The target is a MerR-like helix-turn-helix DNA binding domain protein.

Target sequence: MEKLMTIQEVADYLRLSIPTLNKWRSAGGGPIFIKLGGSVRYRESDVVDFVNGVSSYVRETNDDAVKA

Starting nanobody, numbered sequentially along the chain: EVQLVESGGGLVQAGGSLRLSCAASGFTISRTIGYWYRQAPGKEREWVAAIFGNGQTVYADSVKGRFTISRDNSKNTVYLQMNSLKPEDTAVYYCNVLKSKSIGEPTDYWGQGTQVTVSS

Here is the predicted structure of the unmutated complex.
Amino acid sequence: MEKLMTIQEVADYLRLSIPTLNKWRSAGGGPIFIKLGGSVRYRESDVVDFVNGVSSYVRETNDDAVKA
Amino acid sequence: EVQLVESGGGLVQAGGSLRLSCAASGFTISRTIGYWYRQAPGKEREWVAAIFGNGQTVYADSVKGRFTISRDNSKNTVYLQMNSLKPEDTAVYYCNVLKSKSIGEPTDYWGQGTQVTVSS
Repeated sequence: MEKLMTIQEVADYLRLSIPTLNKWRSAGGGPIFIKLGGSVRYRESDVVDFVNGVSSYVRETNDDAVKA
Repeated sequence: EVQLVESGGGLVQAGGSLRLSCAASGFTISRTIGYWYRQAPGKEREWVAAIFGNGQTVYADSVKGRFTISRDNSKNTVYLQMNSLKPEDTAVYYCNVLKSKSIGEPTDYWGQGTQVTVSS
């Protein structure tokens, strides 16, 4: 199973504040996230992909990034 | 060898503009996150702006609308265009680049900082 990161872990890794990550989730433009029972989690691979600018990250990272 | 070299700081009157440069050598910045931070006298270091590998930019509320972060991949350089400068923008400005191959192996590089002083 791929490990999931909390928002605090992602904030520490990206050197950003949690409010900034929250704004990104609302406006788009942050790492792809997962909702698990109301909690926000991030796959490590999605965070690394976001850092590296791989694929179409920019397009649909807000509510449209909900796991299909 | 990886280096970040900042330039463009100095003295400027309030309302003026400065353009900071952060030139990278030893790696390609087109696939990294570029950051600008600043530390004002008597304050903790604060994040100013970021530009991501895909070109997406974000700004702190305190500089939004006045500062613009950009990247020129052909020159391997990150810029911070600072307009409408205020005395409270006075700080040492730091360039930071995050390079990561995996979550367990983050590598970040820091410049030495460049002083920006905005006189009233």

All structures and binding effects here are computed rather than measured, and could be wrong.

## Mutant 1: position 33

For binding to the target, I33→V in the nanobody's CDR1 is predicted to be inconsequential. Valine is one carbon smaller, but neither version settles into a reliable pose, so there are no contacts to compare. The starting design remains the template, the best design so far.

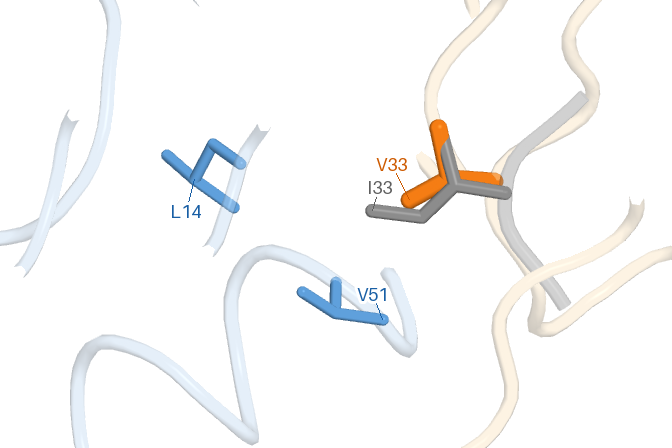
I33→V near target L14 and V51, with the old side chain gray, the new one orange and target residues blue. Each close-up shows one of several predicted models, with close polar atoms joined by dashes; only those that persist from model to model count as bonds in the text.

## Mutant 2: position 100

Checked in silico, S100→L in CDR3 looks like a wash. Trading a small hydroxyl-bearing side chain for a larger, greasy one leaves the pose just as uncertain. The template keeps serine.

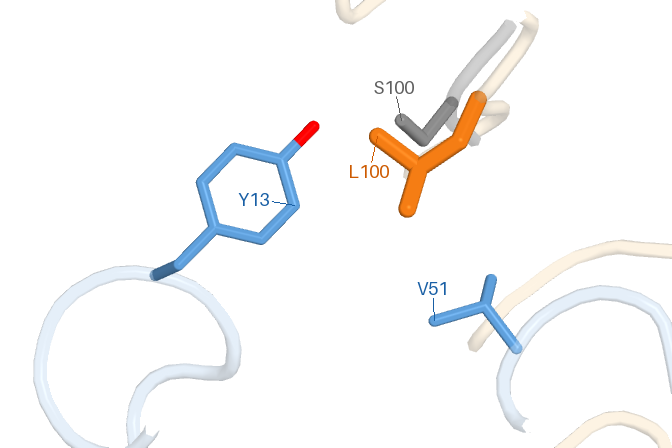
S100→L with target Y13 and V51.

## Mutant 3: position 58

The V58→F mutant, changed in CDR2, is predicted to bind less tightly than the template. Phenylalanine adds considerable bulk, but without a trustworthy pose for either design, contacts cannot explain the loss. Valine stays.

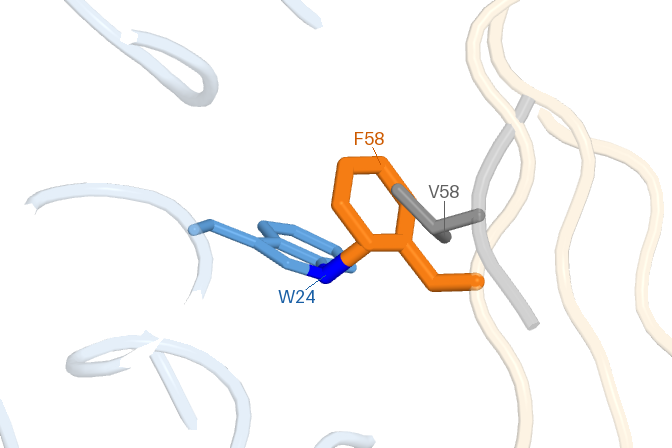
V58→F with target W24.

## Mutant 4: position 53

With G53→A in CDR2, the binder is expected to grip the target better. A credible pose now emerges, in which the new methyl group grazes target F50, V51, N52 and G53. Such light contact seems a thin explanation, and alanine may also help by restricting a loop that glycine leaves flexible. This mutant becomes the template.

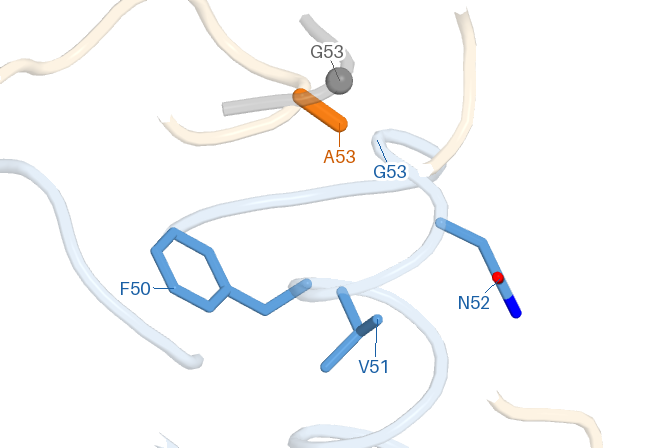
Binder G53→A with target F50, V51, N52 and G53.

## Mutant 5: positions 35 and 52

With Y35→L in CDR1 and F52→L in CDR2, predicted binding falls far short of the template's. Binder Y35 hydrogen-bonds to the backbone of target L14 and rests against R15, while binder F52 lies on target L16, W24 and F50. Leucine offers neither a hydroxyl nor a flat ring, and the mutant has no dependable pose. Either substitution could be responsible, and both are dropped.

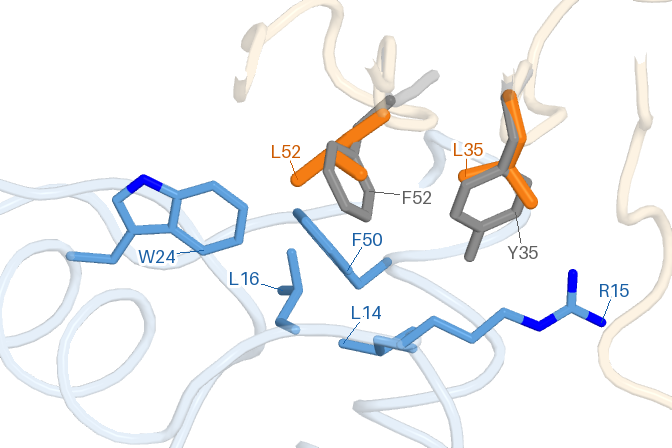
Y35→L and F52→L laid onto the template's pose, with target L14, R15, L16, W24 and F50.

## Mutant 6: position 58

V58→D is predicted to make little difference to binding. Valine packs against target L16 and W24. Aspartate keeps L16 and loses W24, but touches and hydrogen-bonds to target T20. The new bond may roughly repay the lost nonpolar contact. The template is unchanged.

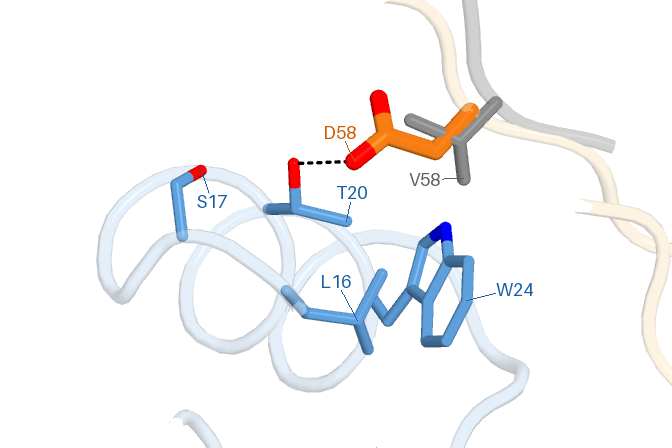
V58→D with target L16, S17, T20 and W24.

## Mutant 7: position 98

In silico, L98→F in CDR3 looks like an upgrade. Leucine only brushes target Y13, R15 and V51, whereas phenylalanine sits firmly against Y13 and V51. The backbone of binder S102 also gains a hydrogen bond to target Y13. The broader ring probably fills space that leucine leaves open, and F98 joins the template.

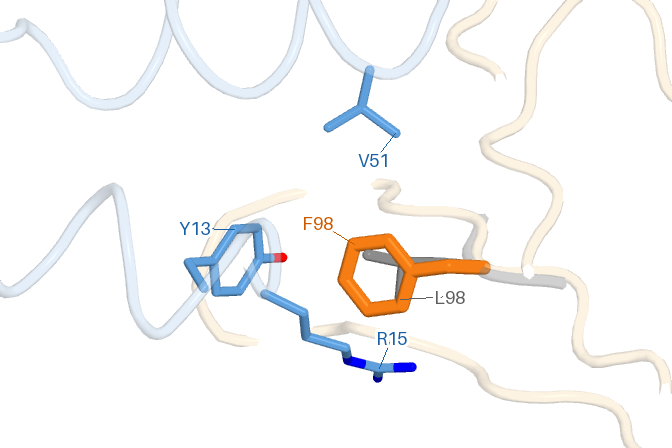
L98→F with target Y13, R15 and V51.

## Mutant 8: position 103

The I103→F mutant, also in CDR3, is predicted to bind less tightly than the template. Isoleucine nestles among target M5, Y13, E44, V47 and V48, but phenylalanine contacts only target S45. The bond from binder S102 to target Y13 disappears, although binder F52 picks up target L14. The ring seems not to fit this mostly nonpolar pocket, so I103 stays.

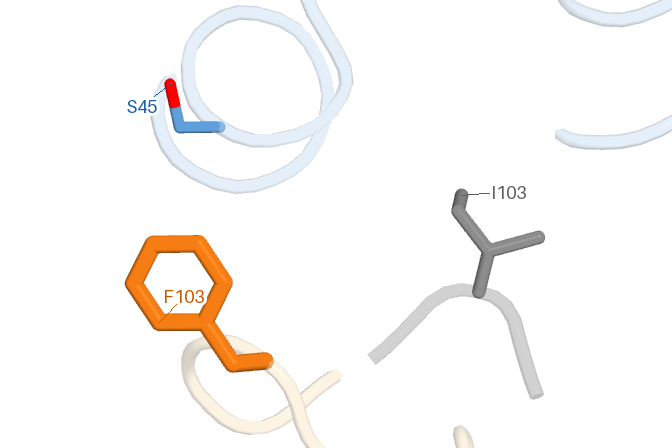
I103→F with target S45, the old binder laid onto the new pose.

## Mutant 9: positions 52 and 102

With F52→Y and S102→K, the binder is expected to grip far worse. Tyrosine keeps the contacts with target L16, W24 and F50, and adds packing on L14 and a hydrogen bond to its backbone. Lysine, in CDR3, loses serine's backbone bond to target Y13 and only skims Y13 and V48.

Elsewhere, binder N54 gains a bond to the backbone of target G29, but binder Q56 loses its bond to target G30, and binder S100 and P106 lose their packing on target V51 and Y13, respectively. Local gains can evidently accompany wider losses. Neither substitution can be blamed alone, and neither is kept.

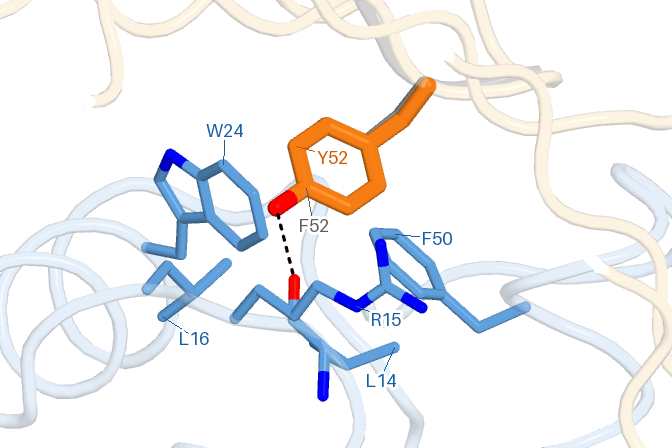
F52→Y with target L14, R15, L16, W24 and F50.

## Mutant 10: positions 32 and 100

With T32→S in CDR1 and S100→A in CDR3, predicted binding outperforms the template's. Position 32 makes only glancing contact with target V51 either way. Alanine retains the backbone bond to target N52 but gives up serine's hydrogen bond to Y13 and its packing on Y13 and V51. Binder P106 also eases off target Y13. These losses do not explain the gain, but both substitutions carry forward.

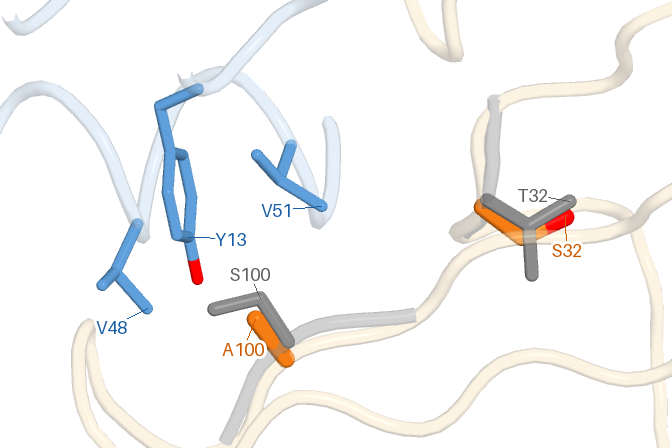
T32→S and S100→A with target Y13, V48 and V51.

## Mutant 11: positions 98 and 100

For binding to the target, F98→L with A100→S is predicted to be very harmful. Serine regains its hydrogen bond to target Y13 and its packing on V51. Leucine, however, makes only faint contact where the ring packed on those two residues, and binder I103 loses a backbone bond to target Y13. Mutant 7 suggests that losing the ring accounts for at least part of the drop. The template stands.

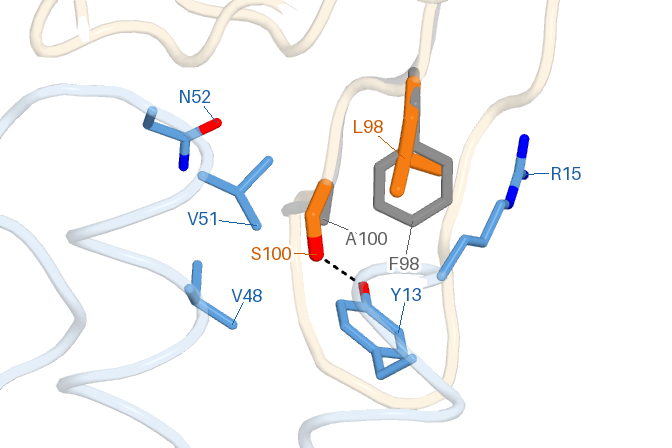
F98→L and A100→S with target Y13, R15, V48, V51 and N52.

## Mutant 12: positions 31 and 100

Checked in silico, R31→Y in CDR1 with A100→F looks like a major downgrade. In the template, binder R31 leans on target N52, and the backbone of binder A100 hydrogen-bonds to the same residue. With two rings introduced, no convincing pose remains. Crowding near N52 is plausible, though the pairing hides which change matters. Both are discarded.

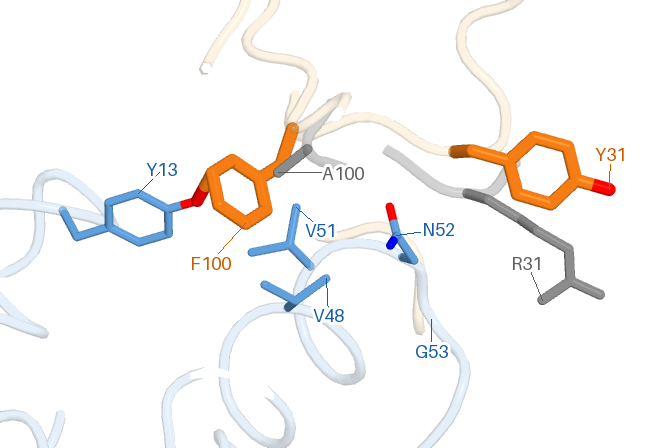
R31→Y and A100→F with target Y13, V48, V51, N52 and G53.

## Mutant 13: positions 31 and 106

The mutant with R31→D and P106→T is predicted to bind more tightly than the template. Aspartate packs on target N52 as arginine does, so that contact needs no positive charge. In CDR3, threonine settles against target Y13, which proline hardly reaches. The closer fit may help, but the charge reversal could also contribute. The pair enters the template.

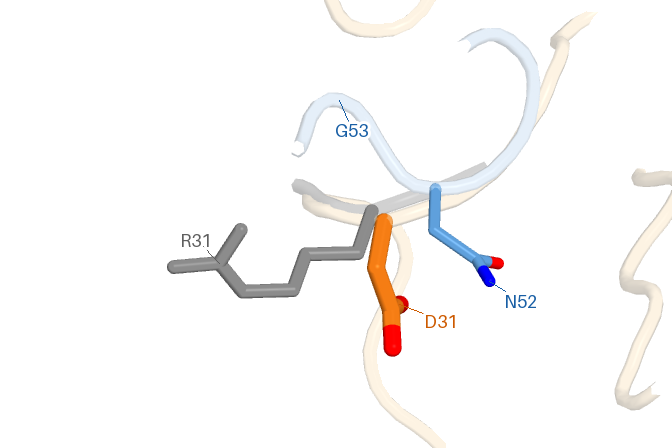
R31→D with target N52 and G53.

## Mutant 14: positions 98 and 106

With F98→L and T106→Y, the binder is expected to grip much worse. Leucine again loosens contact with target Y13 and V51, and tyrosine, despite its size, only grazes Y13 where threonine packs against it. Binder I103 again loses its backbone bond to target Y13. Weaker support around that residue is a likely cause, though the substitutions' shares are unknown. Neither is kept.

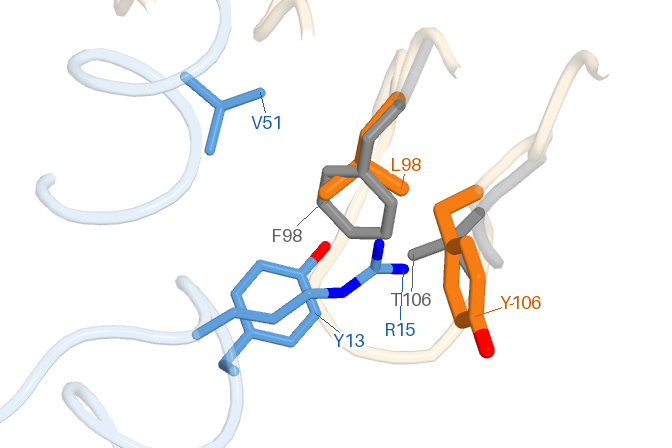
F98→L and T106→Y with target Y13, R15 and V51.

## Mutant 15: position 58

The V58→I mutant's predicted binding underperforms the template's. Valine here touches target L16, T20 and W24, while isoleucine keeps only L16. Since phenylalanine also fares worse and aspartate about the same, size may matter more than hydrophobicity at this position. Valine remains.

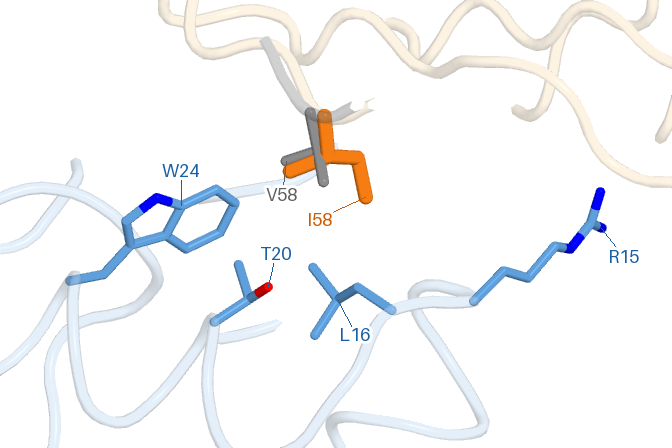
V58→I with target R15, L16, T20 and W24.

## Mutant 16: positions 35 and 52

Y35→G together with F52→L is predicted to be very harmful to binding. Glycine removes the side chain that bonds to the backbone of target L14 and packs on R15. Leucine replaces a ring that spans target L14, L16, W24 and F50. As in mutant 5, the pose becomes unreliable, suggesting that at least one of these aromatics is an anchor. The template keeps both.

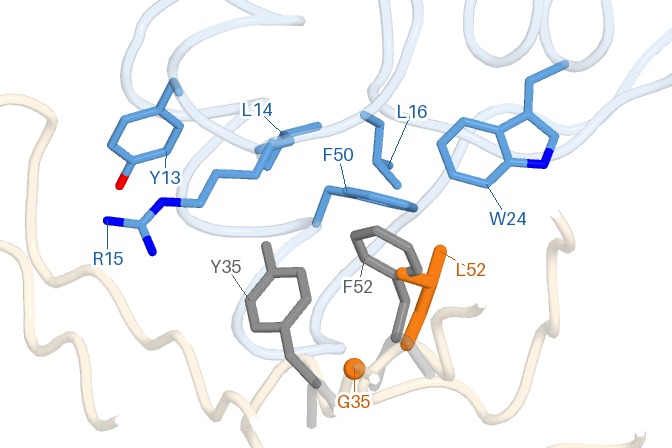
Y35→G and F52→L with target Y13, L14, R15, L16, W24 and F50.

## Mutant 17: positions 96 and 108

In silico, N96→W with D108→P, both in CDR3, looks like a steep downgrade. Binder N96 hydrogen-bonds to target R15, and binder D108 forms a salt bridge with it. Neither replacement offers a side-chain oxygen to the arginine, and proline also constrains the backbone. No reliable pose survives, perhaps because R15 loses two partners at once. Both are rejected.

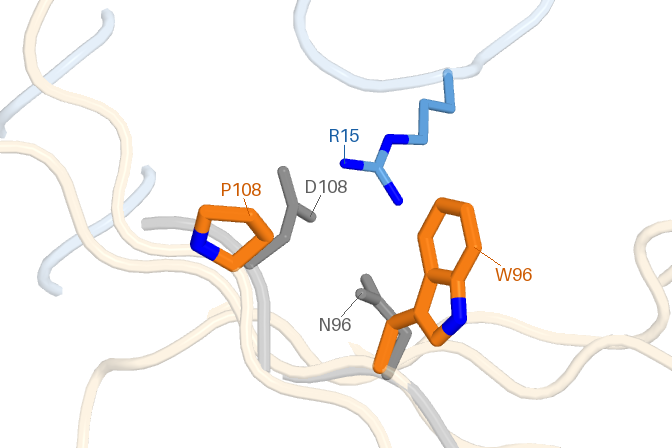
N96→W and D108→P laid onto the template's pose, with target R15.

## The resulting design

The best design overall is mutant 13, carrying R31→D, T32→S, G53→A, L98→F, S100→A and P106→T. It has a confidently modelled interface and is predicted to bind far better than the starting nanobody.

Its sequence: EVQLVESGGGLVQAGGSLRLSCAASGFTISDSIGYWYRQAPGKEREWVAAIFANGQTVYADSVKGRFTISRDNSKNTVYLQMNSLKPEDTAVYYCNVFKAKSIGETTDYWGQGTQVTVSS

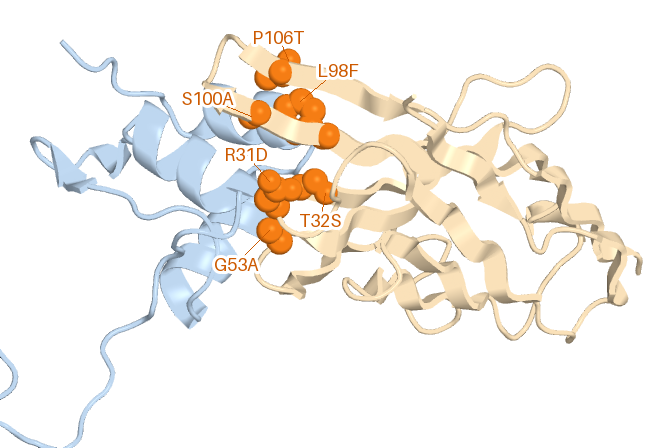
The whole final complex, with the target pale blue, the binder pale orange and side chains that differ from the start as orange spheres.

## What the predictions favor

Around target Y13 and V51, the predictions favor close packing from CDR3. The clearest preferences are phenylalanine over leucine at binder position 98, and isoleucine over phenylalanine at 103, in the pocket beside Y13. Binder T106 adds contact with target Y13, and binder I33 with target V51. Near target N52, the favored design has D31 and a small A100, though these, like S32 and T106, are supported only in pairs. Alanine at binder position 53 helps on its own.

On the hydrophobic patch of target L14, L16, W24 and F50, the models favor binder F52, with a compact residue such as valine at 58. Nearby, binder Q56 and N54 hydrogen-bond to the target's G30 backbone and S56, respectively. Target R15 is met by oxygen-bearing partners: binder N96, D108 and framework Y37. Binder Y35 packs against it while bonding to the backbone of target L14.

The predictions argue against enlarging binder positions 58 or 103, placing rings at both 31 and 100, combining Y52 with K102, removing the aromatics at 35 and 52 together, or stripping target R15 of its polar partners.